Engineer: The target is a plasmid stabilization protein from Azospirillaceae, possibly just one domain of it, and the binder is a nanobody, numbered sequentially rather than by an antibody scheme.

The target sequence is MNYSVAPLVLDDLDEIYAYVEDIEDENGADVVIDDLYNAFAKISSSPGMGHRRQDLTDHDVFFWTALKRYAVVYRKTSPIAIVRVIPWRRMEPVLLTAAGGFRI

The starting nanobody is DVQLVESGGGVVQPGGSLRLSCVASGYALSNNWFGWYRQAPGKEREKVAHIFPFMFARYADSAKGRFTISRDESKNTVYLQMNSLRPEDTAAYYCRARLINNSEDYWGQGTLVTVSS

Predicted starting complex, target first:
């Protein structure tokens, strides 16, 4: 794979899996996670597709919308680093900052 | 053409361990998802565990704490380490692969696990 994932991404994916499994089923959750991994690969090959959100964070990160509902947050490092995956409806500045600050 | 071949099944005493292997072939496919299923005589097939990239794994309640799914990309192989085996784990075990962005499933032929005294 030509990208890395931060430990928090695994927690984010686990929450997404549990949510989709509850409202659909295991197969639906499996498909959503597969599509998110496909989005990570796409970002890795075309990292310029994302955009900054200075209203949410001052960290050097980019945002890409996957599945019309998830913000994939990444850094343009070598390799590309996926740092968070958060539903847009749950996006708040405090969730992106660990000091009131961004946790990566 | 995707092919999945399971191995490592056998007869083991209660409390014993086995490691199942599933070798995938068909290098035209980039497979991001693997699972292990089992079917005991007279029962429906049930999921035991599955794994995504970066060791993101999930387990059925019956397997938690005893079984571990893993993958070795260099050997194109998925493993199921089964510890603390019980007679209730007796079943045919099947490897499953699913292609990303499509609904096609691929299944192995199965490997038999028998846990008895």
């Amino acid at each position: 794979m030509n990208y890395s994932v931060a430990p928090l991404v695994l927690d984010d994916l686990d929450e997404i899996y549990a949510y989709v499994e509850d409202i659909e089923d295991e197969n639906g959750a499996d498909v959503v996670i597969d599509d998110l991994y496909n989005a990570f690969a796409k970002i890795s090959s075309s990292p310029g597709m994302g955009h900054r959100r200075q209203d949410l964070t001052d960290h050097d990160v980019f945002f890409w919308t996957a599945l019309k509902r998830y913000a994939v947050v990444y850094r343009k490092t070598s390799p590309i680093a996926i740092v968070r995956v958060i539903p847009w409806r749950r996006m708040e500045p405090v969730l992106l900052t660990a000091a009131g600050g961004f946790r990566i | 053409d995707v092919q999945l071949v399971e191995s490592g099944g056998g007869v083991v005493q209660p409390g014993g361990s086995l490691r199942l292997s599933c070798v995938a072939s068909g290098y035209a496919l980039s497979n991001n998802w693997f699972g292990w299923y089992r079917q005991a005589p007279g029962k429906e097939r049930e999921k035991v565990a599955h794994i995504f990239p970066f060791m993101f794994a999930r387990y059925a309640d019956s397997a938690k704490g005893r079984f571990t799914i893993s993958r070795d990309e260099s050997k194109n192989t998925v493993y199921l380490q089964m510890n603390s085996l019980r007679p209730e784990d007796t079943a045919a075990y099947y490897c499953r692969a699913r292609l990303i962005n499509n609904s096609e499933d691929y299944w192995g032929q199965g490997t038999l696990v028998t846990v008895s005294s």

Where does it sit?

Analyst: On a helical surface where the target's acidic D14, E21, E26, D30 and D34 lie among L13, Y17, I33 and Y37, beside an N-terminal loop bearing M1, Y3 and V5. All structures and outcomes here come from prediction, with no binding measured.

Engineer: Is the nanobody mutant F54M/R96H/R98Y predicted to bind better, worse or the same?

Analyst: Worse, with no reliable pose. In the starting design, F54 in CDR2 rests on the target's M1, Y3, V5 and Y37. In CDR3, R96 grazes target N27 and R98 forms salt bridges with target D30 and D34. Losing the ring or the charge could explain the drop.

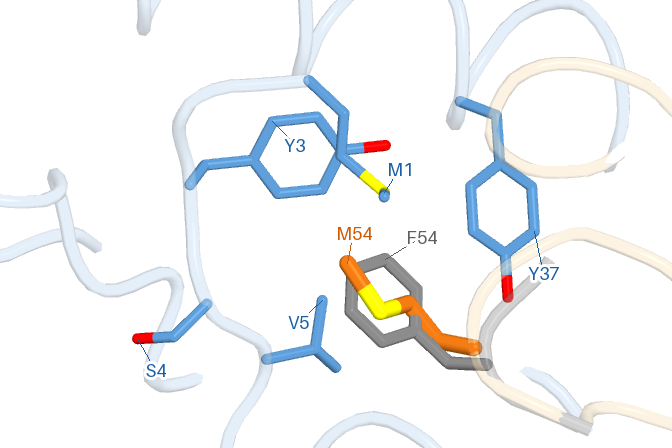
F54M beside target M1, Y3, V5 and Y37, with the old side chain gray, the new one orange and target residues blue. Dashes in these pictures mark polar contacts in a single prediction; the discussion ignores those that don't recur across predictions.

Engineer: Does F52V leave predicted binding unchanged?

Analyst: No, it goes down, and the placement becomes uncertain. F52 in CDR2 lies against the target's Y17, I33 and Y37, which valine is probably too short to span.

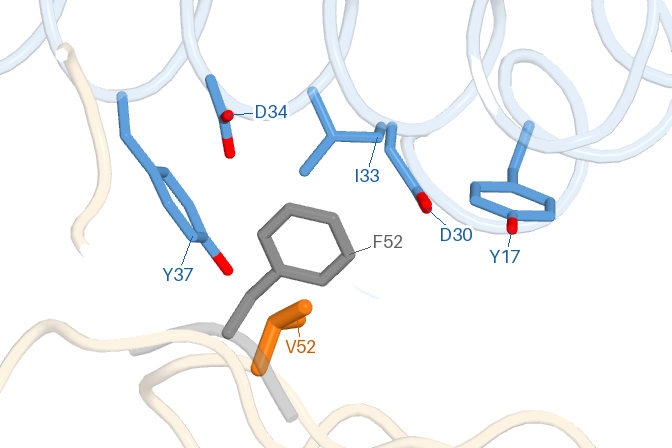
F52V near target Y17, I33 and Y37.

Engineer: Is F52L/F56I/R98L an expected improvement or a liability?

Analyst: A severe liability, leaving no dependable pose. It removes the F52 ring, the R98 charge and the ring of F56, which covers target L13, D14 and I33 from CDR2. Their separate costs can't be untangled.

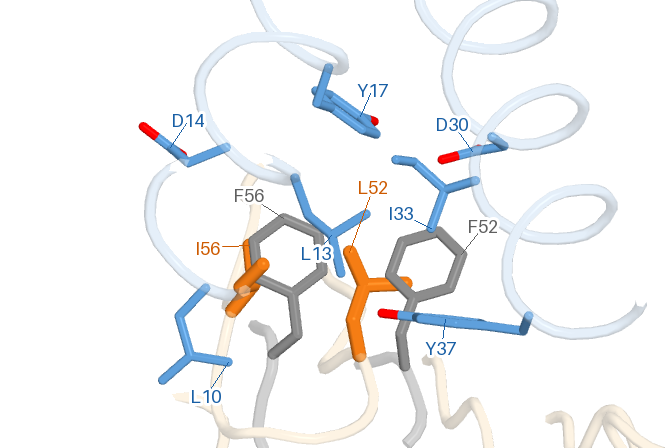
F56I and F52L with target L13, D14, Y17, I33 and Y37.

Engineer: Is I100Q predicted to bind more strongly?

Analyst: No, it appears comparable. This CDR3 position trades packing on target D34 for a hydrogen bond to target N38, apparently an even exchange.

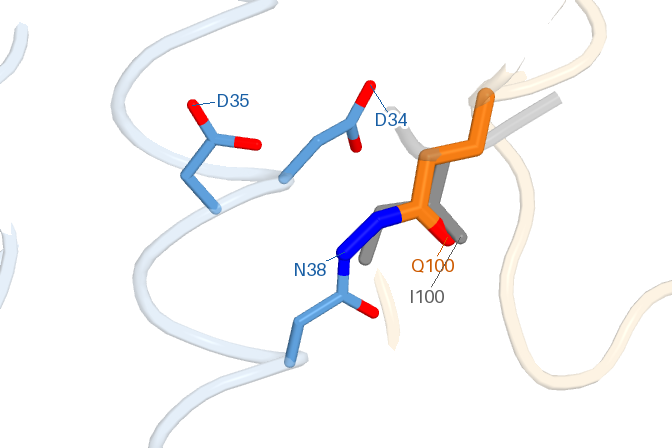
I100Q near target D34 and N38.

Engineer: Estimate whether I100L improves, impairs or maintains binding.

Analyst: It likely improves binding. Leucine keeps the contact with target D34 and adds target Y37, perhaps because branching farther from the backbone helps it reach the ring. The binder's N31 also meets target M1. This becomes the best design so far.

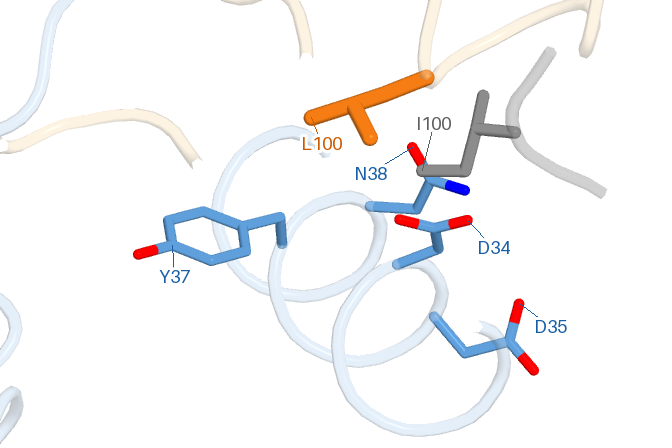
I100L with target D34, Y37 and N38.

Engineer: Suppose someone swaps in W33Y. Is that a predicted upgrade?

Analyst: No, more of a wash. W33 in CDR1 has no consistent contact in this design, and tyrosine only brushes target D30, while the binder's N31 leaves target M1. Tryptophan stays.

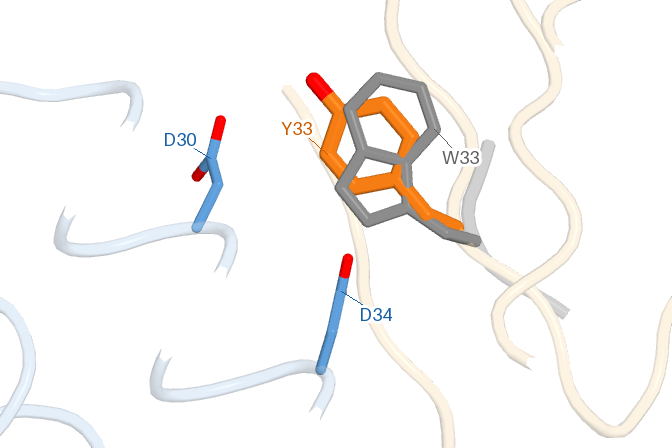
W33Y near target D30 and D34.

Engineer: How is F52R expected to compare with the best design so far?

Analyst: About the same, so it isn't kept. Arginine retains target I33 and gives up Y37, but forms salt bridges with target D30 and D34. The binder's M55 also takes over target L13 and I33 from F56. Charge pairing may offset the lost ring.

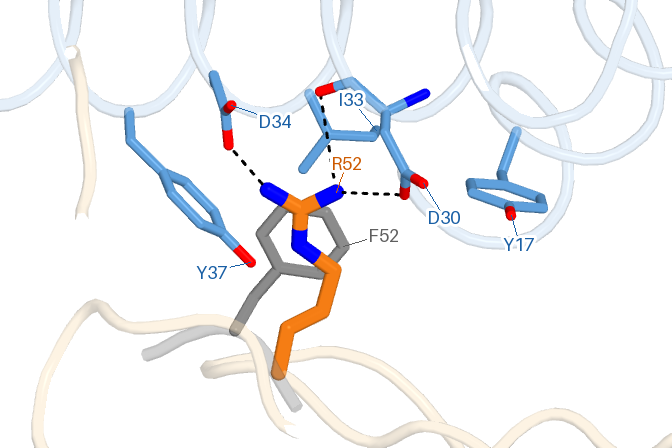
F52R among target D30, I33, D34 and Y37.

Engineer: Is predicted binding unchanged by F56M?

Analyst: No, it falls sharply, and no convincing pose remains. Methionine is hydrophobic too, so the patch at target L13, D14 and I33 seems to need phenylalanine's flat, rigid shape.

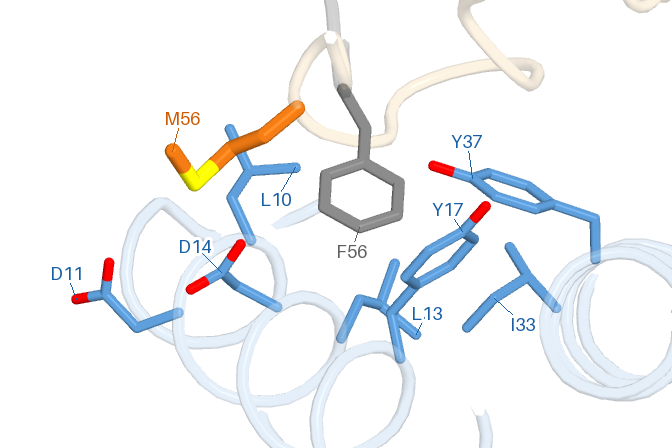
F56M laid onto the earlier design's pose, near target L13, D14 and I33.

Engineer: Does N31W/F54V/R58S help or hurt in the prediction?

Analyst: It hurts. In CDR1, W31 only skims target M1 and N2. V54 keeps target V5 but loses Y3. In CDR2, S58 stays on target Y17 and hydrogen-bonds to D30, but lacks arginine's salt bridges to target D14 and E21. The binder's L100 loses its packing too, so the cause could be shared.

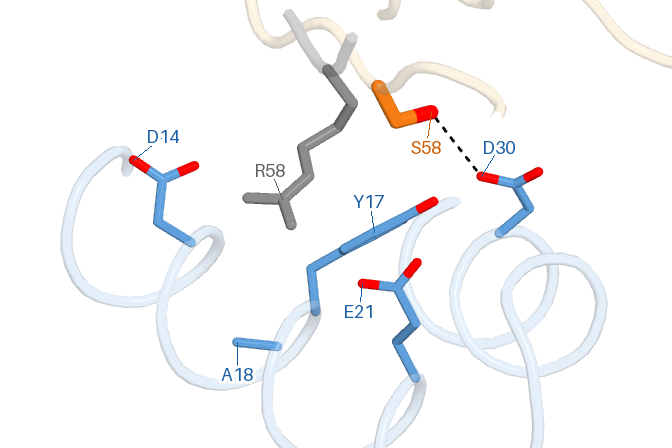
R58S with target D14, Y17, E21 and D30.

Engineer: Is M55N predicted to bind more strongly?

Analyst: Yes, it appears to. Neither side chain at this CDR2 position touches the target consistently, so contacts don't explain the gain. M55N joins I100L in the best design so far.

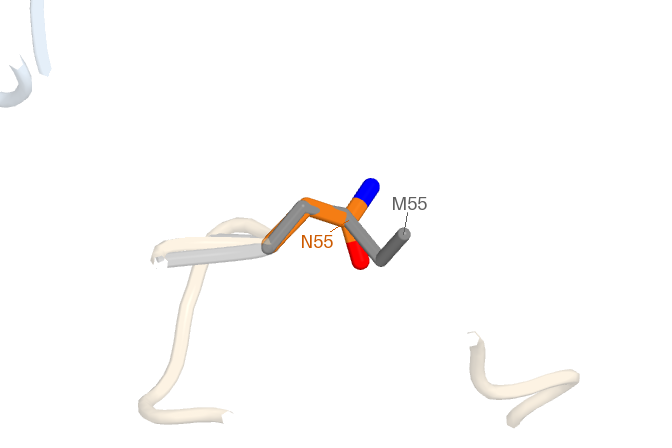
M55N, with no target residue close enough to draw.

Engineer: What is your estimate for W33Y on this background?

Analyst: It likely maintains binding. Either ring just grazes target D30, and a new hydrogen bond from the binder's R58 to the backbone of target D14 brings no evident benefit. The mutation isn't kept.

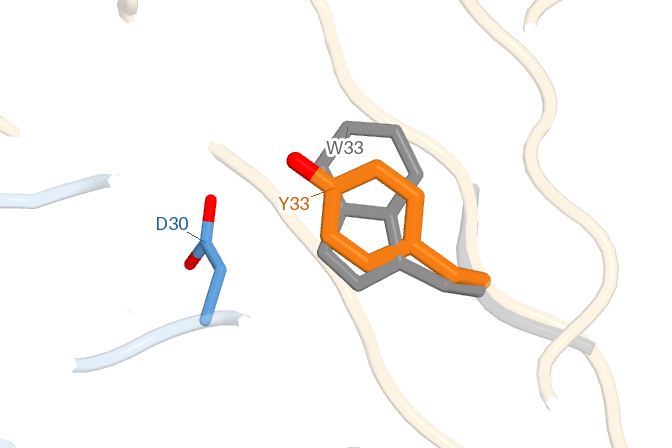
W33Y beside target D30.

Engineer: Would F54R be an upgrade in modelled binding?

Analyst: No, a steep downgrade, without a trustworthy pose. F54 nestles against the target's M1, Y3 and V5, a largely nonpolar patch that probably offers a charge little compensation for leaving water.

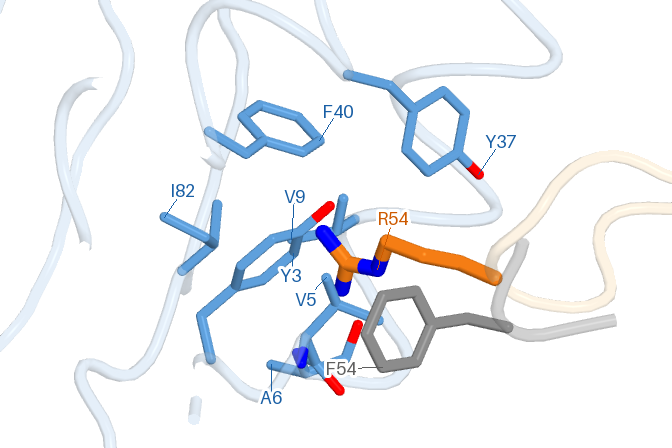
F54R laid onto the earlier design's pose, near target Y3, V5 and Y37.

Engineer: Is F52L/F54W/R58K predicted to be better, worse or the same?

Analyst: Worse. L52 keeps target Y37 but loses Y17 and I33, W54 loses target M1, and K58 pairs with target D14 but no longer E21. Each mutation looks conservative, yet each gives up part of its contact surface.

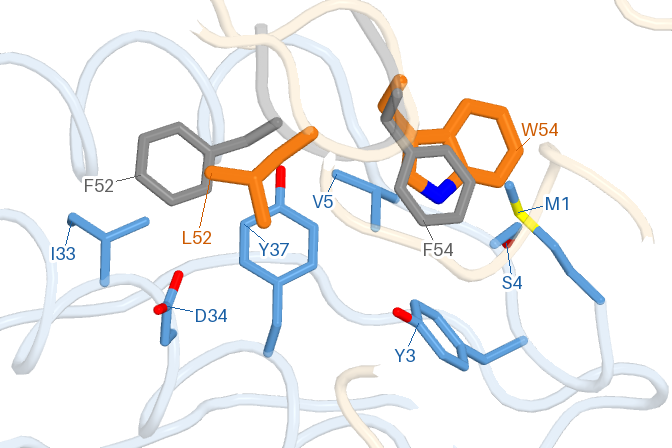
F54W and F52L with target M1, Y3, V5, I33 and Y37.

Engineer: Does R58I leave expected binding where it is?

Analyst: No, it goes down. Isoleucine still lies on target Y17 but cannot pair with D14 or E21, and the binder's framework K47 loses its salt bridge to target D30. Packing alone seems insufficient in this acidic spot.

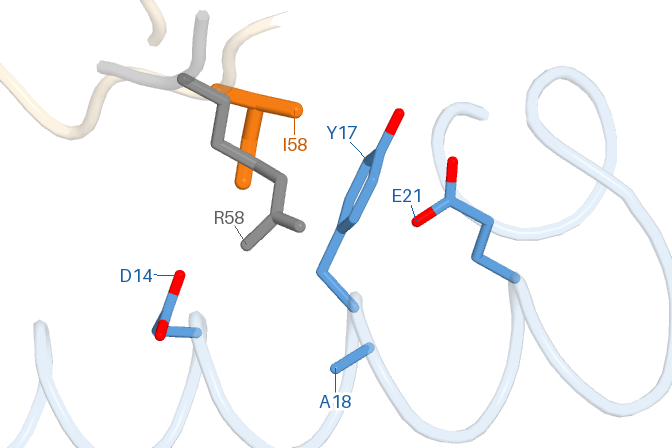
R58I near target D14, Y17 and E21.

Engineer: Is F52T/R58W/L100R a predicted gain or a liability?

Analyst: A major liability, with the pose unresolved. It shortens residue 52, removes the charge facing target D14 and E21, and replaces the leucine on target D34 and Y37. Since R58I is harmful alone, losing that arginine plausibly contributes.

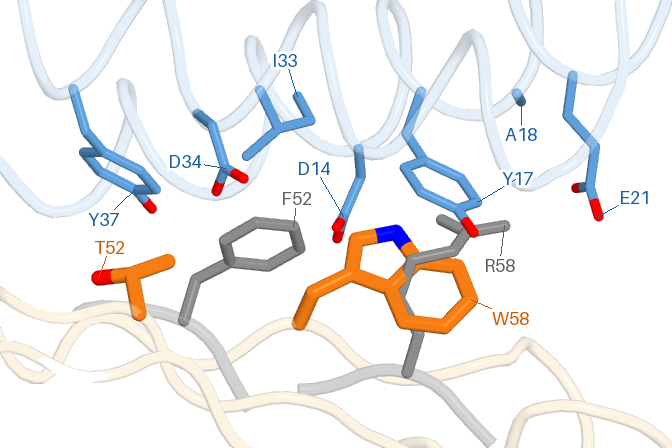
F52T and R58W with target D14, Y17, E21, I33 and Y37.

Engineer: Is W33Y/F52R/N101G predicted to bind more strongly?

Analyst: Yes, it appears stronger, and all three carry forward. Y33 still only brushes target D30. R52 gives up target Y17 but lies along I33 and Y37, pairs with D30 and D34, and hydrogen-bonds to the D30 backbone. In CDR3, where N101 hardly reaches target N38, glycine makes a backbone hydrogen bond to it. W33Y and F52R are each neutral on earlier backgrounds, but N101G is never tested alone, so the credit may belong to the combination.

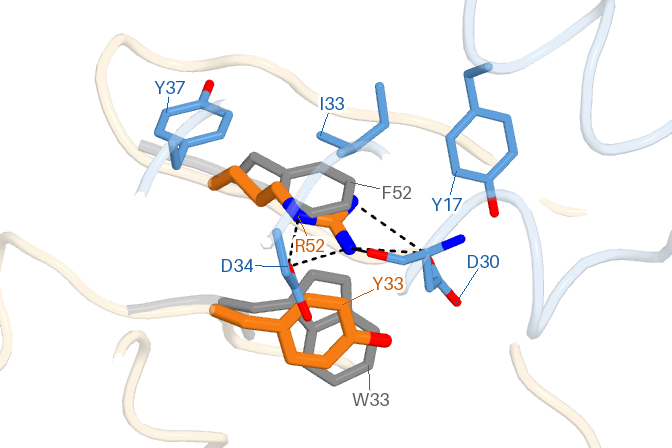
F52R and W33Y among target D30, I33, D34 and Y37.

Engineer: Estimate the effect of R52K/P53R/F56M on binding.

Analyst: It likely impairs binding badly, and no credible pose emerges. Lysine keeps the charge without arginine's broad hydrogen-bonding tip. P53 in CDR2 normally packs on target M1 and Y37, with a backbone hydrogen bond to the latter. F56M is very damaging alone on an earlier design, so it might suffice here.

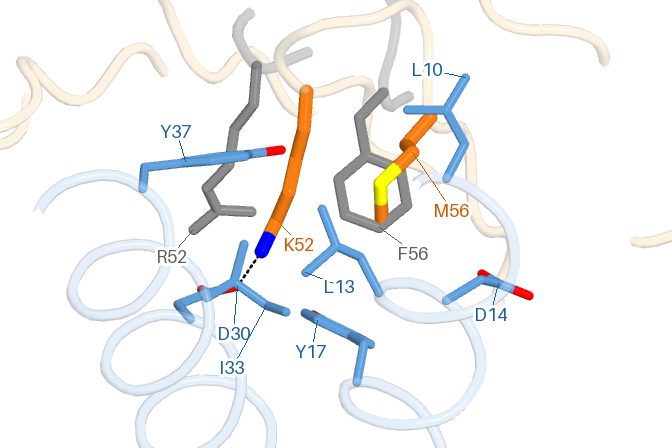
R52K and F56M near target L13, D14, D30, I33 and Y37.

Engineer: Suppose someone puts in L100D. Is that a predicted upgrade?

Analyst: No, a downgrade. The packing on target D34 and Y37 disappears, as does the hydrogen bond from the binder's G101 to target N38. Aspartate is short and probably repelled by target D34.

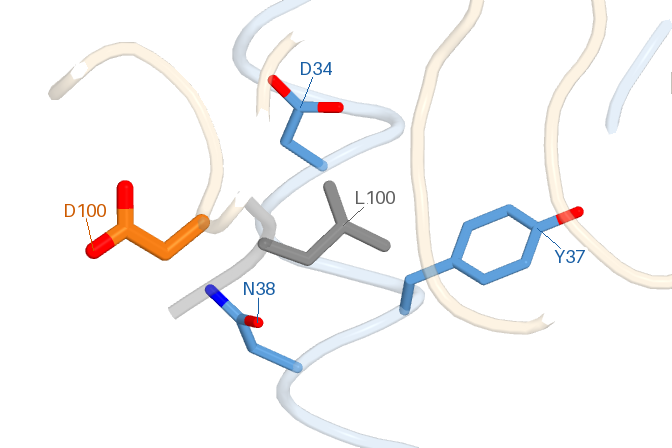
L100D with target D34, Y37 and N38.

Engineer: Is Y33I/R52S/L100Y expected to be better, worse or the same?

Analyst: Far worse, and the nanobody shifts position. I33 now meets target Y17, S52 merely grazes target D14, and Y100 spreads over target D30, I33, D34 and Y37, hydrogen-bonding to D30. Those new contacts apparently cannot make up for losses that include the R52 salt bridges.

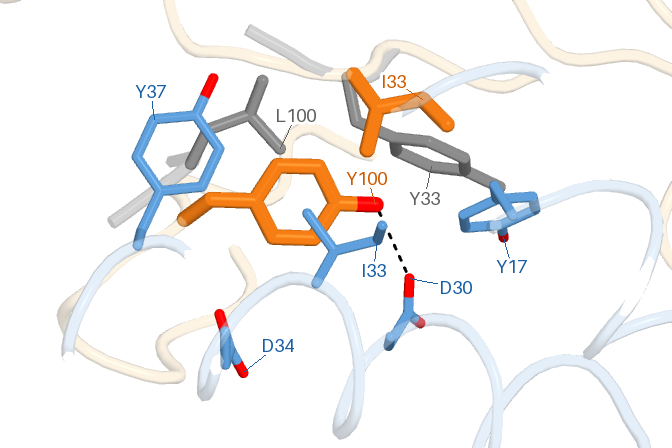
L100Y and Y33I near target Y17, D30, I33, D34 and Y37, with the old binder laid onto the new pose.

Engineer: Which design is best overall?

Analyst: The one carrying W33Y/F52R/M55N/I100L/N101G, which has a confident modelled interface and is predicted to bind far better than the start.

Its sequence is DVQLVESGGGVVQPGGSLRLSCVASGYALSNNYFGWYRQAPGKEREKVAHIRPFNFARYADSAKGRFTISRDESKNTVYLQMNSLRPEDTAAYYCRARLLGNSEDYWGQGTLVTVSS

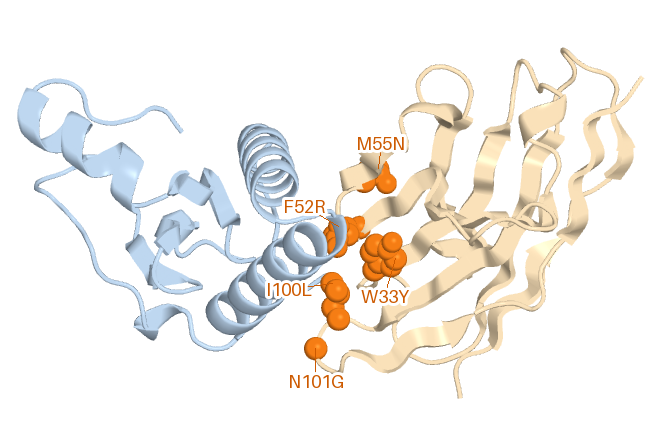
The final complex, with the target pale blue, the binder pale orange and side chains that differ from the start as orange spheres.

Engineer: What does this target want from a binder?

Analyst: The predictions favor a CDR2 that combines rings with positive charges. Binder F54 covers the target's N-terminal loop, and F56 covers target L13 and I33. R58 pairs with target D14 and E21, while position 52 takes phenylalanine or an arginine reaching target D30 and D34. Binder K47, P53 and R98 add contacts, though none is tested alone.

Around that core, they favor leucine at binder position 100 against target Y37, asparagine at 55, and glycine at 101 in the final combination, while 33 accepts tryptophan or tyrosine. They disfavor small side chains at 52, arginine at 54, methionine at 56, an uncharged residue at 58 and an acid at 100.